User: The target is ketohydroxyglutarate aldolase from Pseudonocardiaceae: MPKIMVSIADGSMADVPGIVEDLRRAGLAVDDVFEALGTVTGAIATDAVGALMAVPGVKAIKWQRDDHRPVD

The starting design is a 94-residue minibinder: SMLQRILDDHLAKLFAAGTVREFRRAFKDFKRELKKVQNMKVPEKNKVYVRGLGKNLIFDLIELNDSVKKPEIKEIIDEQQNYLDSFMKNFLSQ

This is the structural model for those sequences.
């Protein structure tokens, strides 16, 4: 499963634990949570990434693996 | 800002490091530099920017951990990730 980093919006920092649970429910296998930095790492099936984008409080998602470089 | 310079200098040291000892020394220096600024007050209007500086570094540390194969070096990077998060918690709570 691809590894990703999830950035939490600054306006949602008070609810990082709740957002982490929403990410888990959407299929994220959570590895690390950096609460003060609003950053969550984990693995997810590629077809489930769209569900993470819909979680309230998620600002951005970044892939840790370079799955797109071979198509260059 | 002084924090940005500390974070940028640390990342440069990590990219130049090749041995466990060099990674340990970089982390020791990083902690020393952060202690110099740990009691500075961050105005509320600047907290988003300051957190962004920390987010940039945590992303690079996460990527570095994935690229490093030696378990001892991975442990040092893991320690730095946690140290940075704890530092930012206290730094932004003032």
């Amino acid at each position: 499963m691809p590894k990703i980093m999830v950035s939490i919006a600054d306006g949602s920092m008070a609810d990082v634990p709740g957002i982490v649970e929403d990410l888990r429910r959407a299929g994220l296998a959570v590895d690390d949570v950096f609460e003060a930095l609003g950053t969550v790492t984990g693995a997810i099936a590629t077809d489930a990434v769209g569900a993470l984008m819909a979680v309230p409080g998620v600002k951005a998602i970044k892939w840790q693996r370079d799955d797109h470089r071979p198509v260059d | 800002s002084m924090l940005q310079r500390i974070l940028d200098d640390h990342l440069a040291k990590l990219f130049a490091a090749g041995t466990v000892r060099e990674f340990r020394r970089a982390f020791k220096d990083f902690k020393r530099e952060l202690k110099k600024v740990q009691n500075m007050k961050v105005p509320e209007k600047n907290k988003v920017y300051v957190r962004g500086l920390g987010k940039n570094l945590i992303f690079d540390l996460i990527e570095l951990n994935d690229s490093v194969k030696k378990p001892e070096i991975k442990e040092i990077i893991d320690e730095q990730q946690n140290y940075l998060d704890s530092f930012m918690k206290n730094f932004l709570s003032q």

Where do they meet?

Model: The binder's third and fourth helices lie against target strands bearing Met5, Phe34 and Thr39, a helical turn from Glu35 to Leu37, and a loop carrying Asp10. None of these binders has been made or assayed, so all structures and outcomes are predictions.

User: Call the best design so far the template, with each step changing it. What does the replacement Arg51→Glu do?

Model: It ranks far lower. In the third helix, binder Arg51 forms a salt bridge with target Asp10, touches Met13 and hydrogen-bonds to the Ala36 backbone. The variant cannot be placed reliably, but glutamate would put a negative charge near that aspartate and could not donate the hydrogen bond.

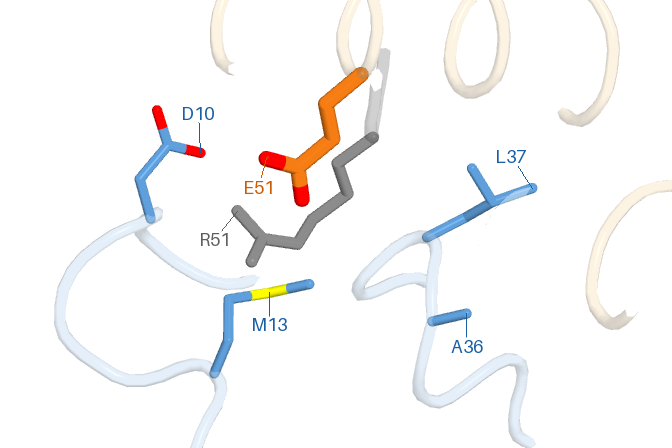
Arg51→Glu beside target Asp10, Met13 and Ala36, with the old side chain gray, the new one orange and target residues blue. These views use one predicted model apiece and draw its polar contacts as dashes; the text goes by what most predictions agree on, which may be fewer bonds.

User: What about Val48→Ala?

Model: Predicted affinity decreases. Binder Val48 rests against target Asp10, which the shorter alanine hardly reaches. Binder Ile58 also loses target Thr39, and binder Ile62 loses target Phe34, suggesting looser packing along the third helix.

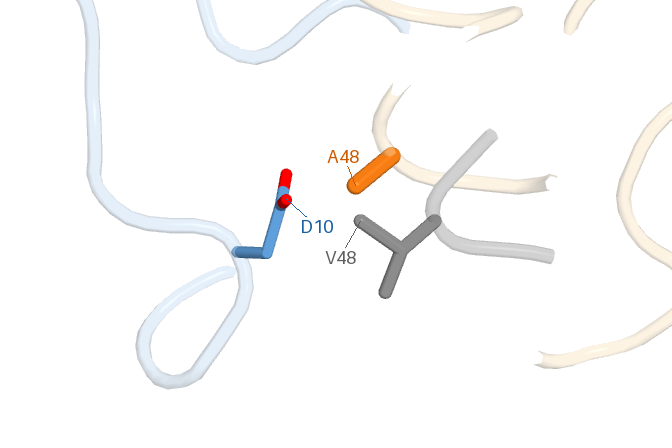
Val48→Ala beside target Asp10.

User: And Ile58→Ser, further along that helix?

Model: It underperforms badly in silico. Binder Ile58 sits against target Phe34, Leu37 and Thr39, a largely nonpolar patch. No dependable complex emerges with serine, which is probably too small and polar to cover that surface.

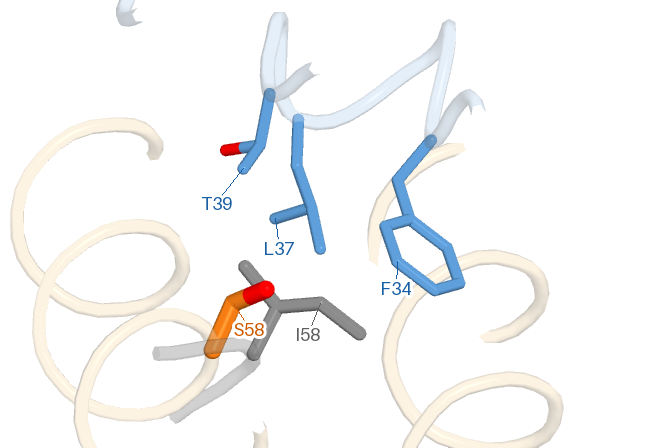
Ile58→Ser with target Phe34, Leu37 and Thr39.

User: How does Asp85→Glu fare in the fourth helix?

Model: It ranks higher and becomes the template. Both acids accept hydrogen bonds from the target backbone at Glu35, Ala36 and Leu37; carboxylates suit the exposed amide groups at the start of a helix. Glutamate still lies against target Phe34 and Ala36 but gives up packing with Leu37, so the contacts do not explain the gain.

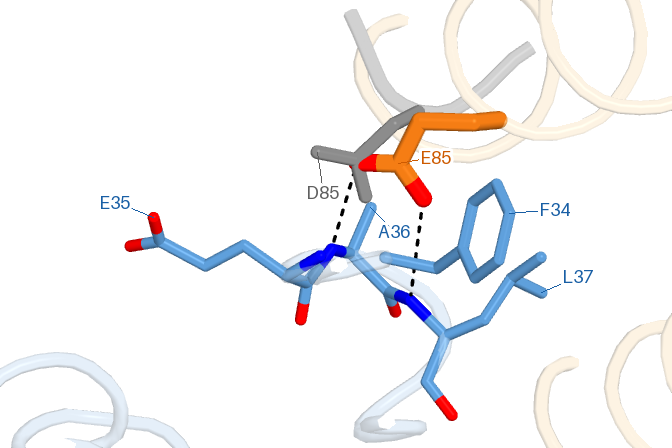
Asp85→Glu at target Phe34, Glu35, Ala36 and Leu37.

User: What happens with Lys55→His and Glu85→Leu together?

Model: The pair is predicted to diminish binding sharply. In the template, binder Lys55 hydrogen-bonds to target Ser7 and the Ile8 backbone while lying along Leu37 and Gly38. Histidine may lack that reach, and leucine's side chain cannot make the hydrogen bonds of binder Glu85. The variant's placement is uncertain, and neither replacement can be blamed alone.

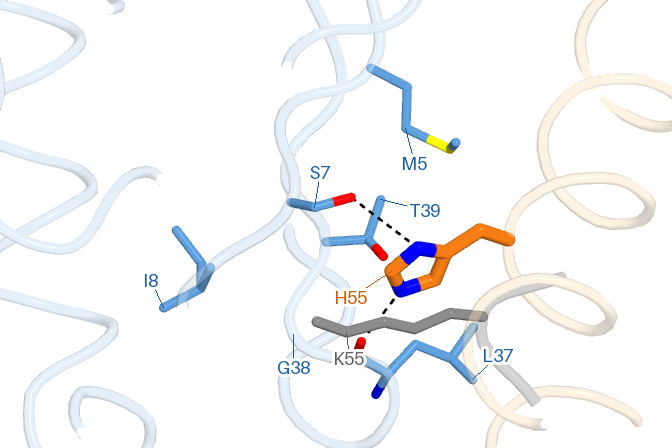
Lys55→His near target Ser7, Ile8, Leu37 and Gly38.

User: And Asp66→Gly with Glu85→Arg?

Model: This variant is far inferior by the score, and its binding mode is unresolved. Glycine removes the acid that pairs with target Lys3 and may loosen the binder's third helix. Arginine brings a hydrogen-bond donor where the target's helical turn had an acceptor. Either or both could account for the drop.

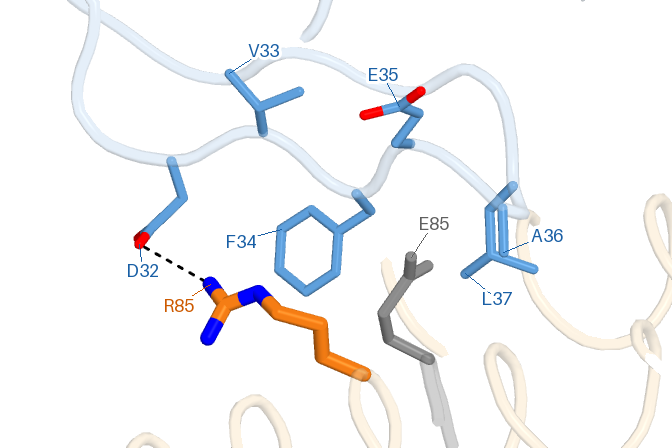
Glu85→Arg beside the target stretch from Asp32 to Leu37.

User: What does Gly54→Val do?

Model: Predicted affinity decreases steeply. Binder Gly54, in the third helix, only grazes target Leu37. There is no trustworthy arrangement for the variant, but a branched side chain may crowd a spot where the helix needs to approach closely.

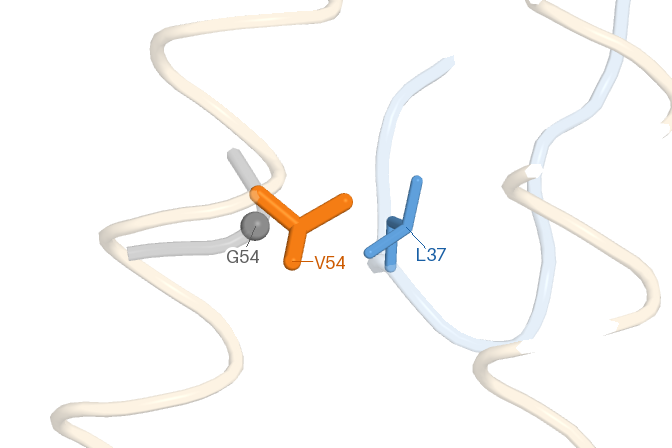
Gly54→Val next to target Leu37.

User: How about Arg51→Tyr plus Ser67→Gln?

Model: Together they rank far lower, with no reliable docked structure. Tyrosine cannot reproduce the salt bridge from binder Arg51 to target Asp10. Binder Ser67 lies against target His68 and Arg69, where glutamine might need more room, though this step cannot separate the effects.

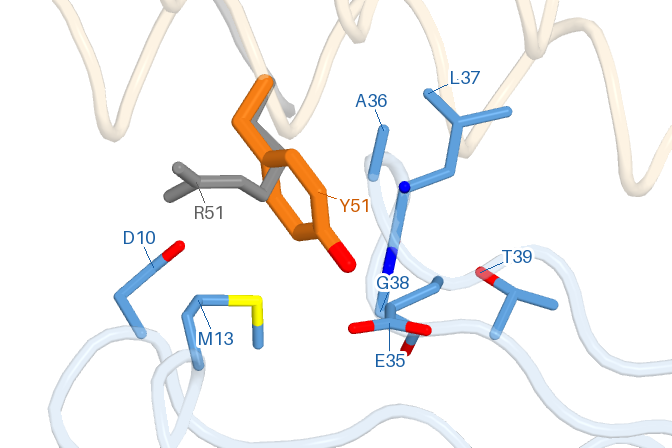
Arg51→Tyr, with the variant laid onto the template's pose, near target Asp10, Met13, Ala36 and Leu37.

User: What about Arg51→Lys alone?

Model: It underperforms heavily in silico. The template's arginine reaches target Asp10, Met13, Leu37 and the Ala36 backbone at once. Lysine keeps the charge, yet its complex is poorly defined. The likely inference is that this site needs arginine's broad, flat tip, which can donate hydrogen bonds in several directions.

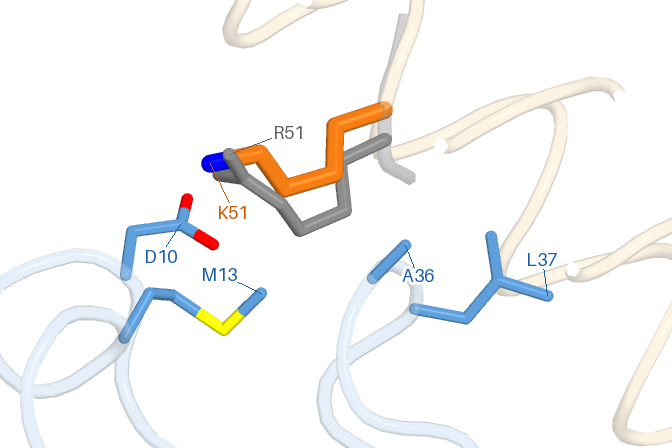
Arg51→Lys with target Asp10, Met13, Ala36 and Leu37.

User: And Glu85→Gln?

Model: It is inferior by the score. Glutamine still touches target Phe34 and Ala36 and bonds to the Ala36 backbone, but the bonds to Glu35 and Leu37 disappear. Binder Arg51 also loses its bond to target Ala36. A neutral amide seems to cap this turn less well than a carboxylate of similar size.

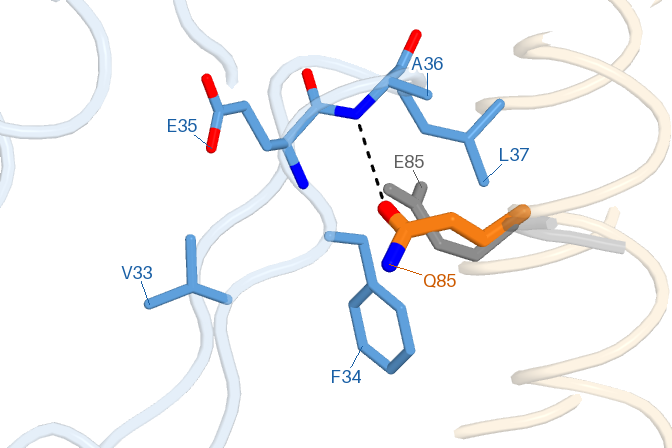
Glu85→Gln beside target Phe34, Glu35, Ala36 and Leu37.

User: What comes of Lys55→Arg?

Model: It is predicted to boost binding and joins the template. Arginine keeps the bond to the target's Ile8 backbone and adds one to the Leu37 backbone, while the Ser7 hydrogen bond becomes a packing contact. Binder Glu85 also settles against target Glu35. Bridging the backbone sites may outweigh having the like charge of target Lys59 nearby.

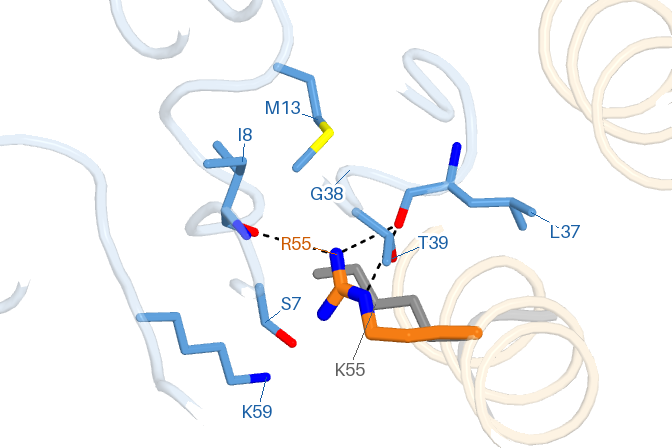
Lys55→Arg among target Ser7, Ile8, Leu37 and Lys59.

User: How does Gln81→Val compare?

Model: It ranks far lower. Either residue touches target Phe34 from the fourth helix, so the visible differences lie elsewhere. Binder Ile58, Ile62 and Leu84 lose contact with target Thr39, Thr41 and Leu37, respectively, although binder Phe59 gains target Gln64. The short, branched valine may shift how both helices sit.

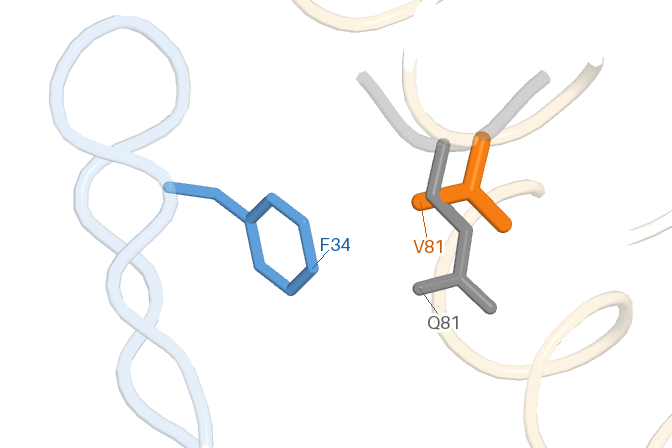
Gln81→Val against target Phe34.

User: And Ile58→Leu?

Model: Predicted affinity increases, and leucine is carried forward. It meets the same target residues, Phe34, Leu37 and Thr39, while binder Ile62 loses target Thr41. These contacts offer no clear reason for the gain; leucine's shape or stronger preference for helices might contribute.

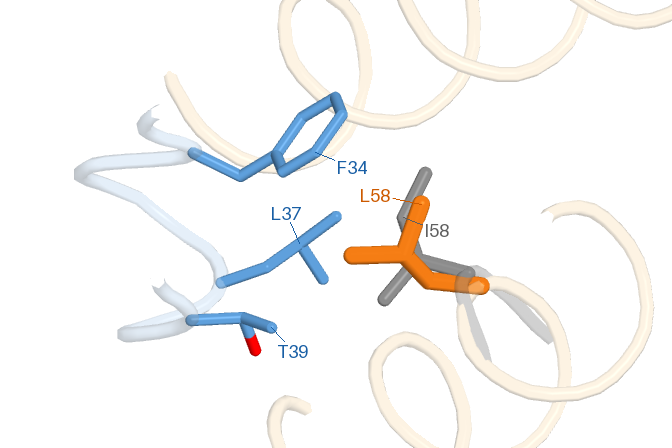
Ile58→Leu against target Phe34, Leu37 and Thr39.

User: What about Arg51→Thr with Arg55→Ala?

Model: The combination is far inferior by the score. Binder Thr51 retains only target Leu37, losing Asp10, Met13 and Ala36. Binder Ala55 merely brushes target Leu37, whereas the template's arginine bonds to the backbone at Ile8, Leu37 and Gly38. New contacts elsewhere, including binder Lys69 with target His68, apparently cannot compensate. Each replacement's share of the loss is unknown.

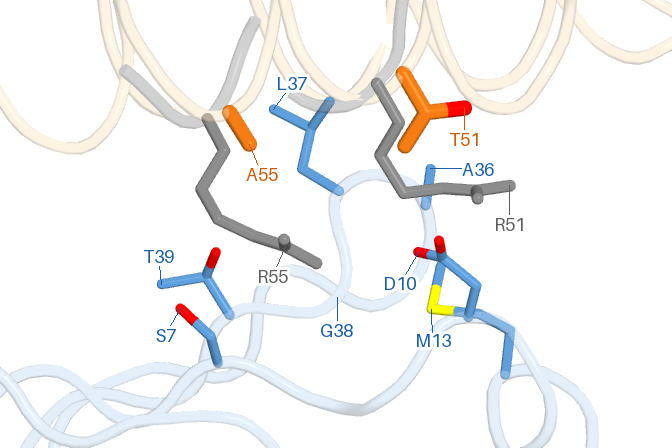
Arg51→Thr and Arg55→Ala near target Ser7, Asp10, Met13 and Leu37.

User: What does Glu85→Asp do on this template?

Model: It ranks about the same, so glutamate stays. Aspartate loses packing against target Glu35 but preserves the backbone hydrogen bonds across the turn. Glutamate's earlier advantage therefore seems to depend on the surrounding design, with the carboxylate mattering more consistently than length.

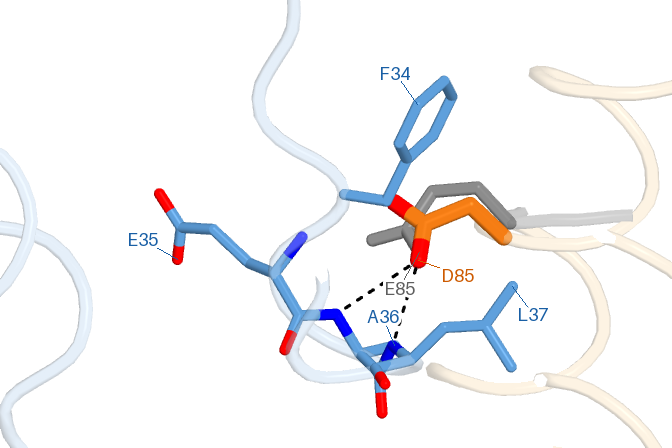
Glu85→Asp at target Phe34, Glu35, Ala36 and Leu37.

User: And Glu63→Asp together with Asp78→Phe?

Model: The pair outperforms the template in silico, and both are kept. At binder position 63, aspartate gives up target Met5, retains the bond to the Arg65 backbone, and gains a salt bridge with Lys62 and packing against Arg65 and His68. In the fourth helix, binder Phe78 touches target Asp32, where Asp78 had no lasting contact. Binder Phe15 and Asp60 also engage target His68, and binder Ile62 regains target Thr41. Closer loop contact and removal of an acid near target Asp32 could both help, but neither replacement is isolated.

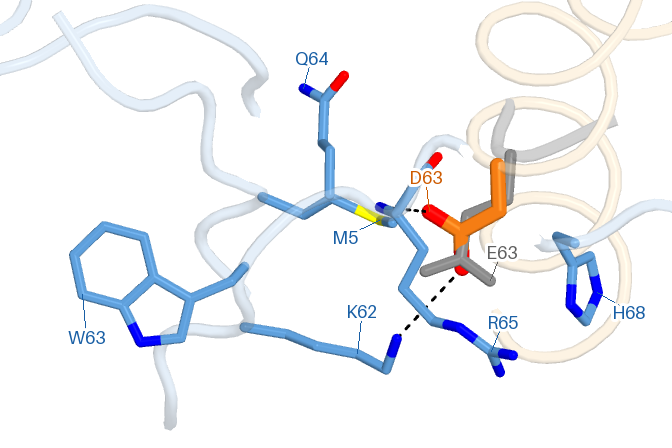
Glu63→Asp near target Met5, Lys62, Arg65 and His68.

User: What does Asp66→Tyr do?

Model: Predicted affinity is essentially unchanged, and the template keeps aspartate. Tyrosine trades the salt bridge with target Lys3 for packing against Lys3, Gln64 and Arg65, and still touches the target's own Asp66. Binder Ser67 gains a bond to the target's Arg65 backbone. The gains and the loss plausibly cancel.

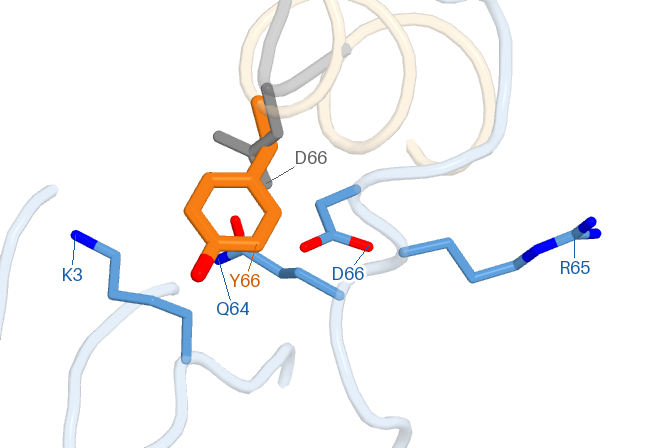
Binder Asp66→Tyr beside target Lys3, Gln64, Arg65 and Asp66.

User: Which design is best overall?

Model: The one carrying Lys55→Arg, Ile58→Leu, Glu63→Asp, Asp78→Phe and Asp85→Glu. It ranks far higher than the start, and its interface is predicted with confidence.

Its sequence is: SMLQRILDDHLAKLFAAGTVREFRRAFKDFKRELKKVQNMKVPEKNKVYVRGLGRNLLFDLIDLNDSVKKPEIKEIIFEQQNYLESFMKNFLSQ

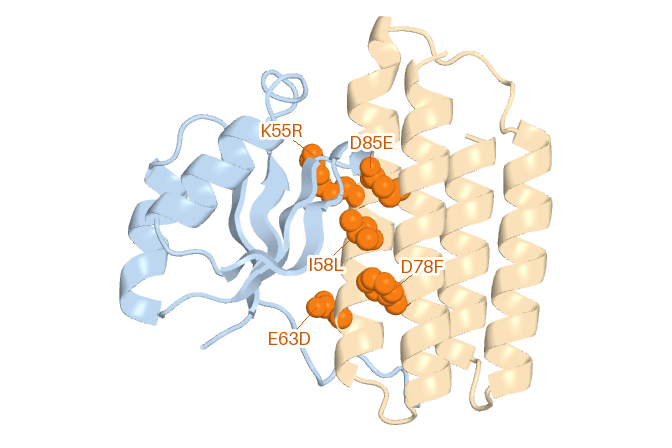
The whole final complex, with the target pale blue, the binder pale orange and side chains that differ from the start as orange spheres.

User: What does this target want from a binder?

Model: The predictions favor a nonpolar center surrounded by well-placed polar groups. Binder Leu58 covers target Phe34, Leu37 and Thr39. Binder Arg51 pairs with target Asp10, binder Arg55 bonds to the target backbone, and an acid at binder position 85 caps the target's helical turn. Binder Asp63 and Phe78 are favored as a pair, reaching target Lys62 and Asp32, while binder position 66 accepts aspartate or tyrosine.

They also favor keeping binder Val48, Gly54 and Gln81. Changes to avoid in the binder are shrinking position 48, putting valine at 54 or 81, placing a small polar residue at 58, neutralizing 85, and exchanging Arg51, even for lysine.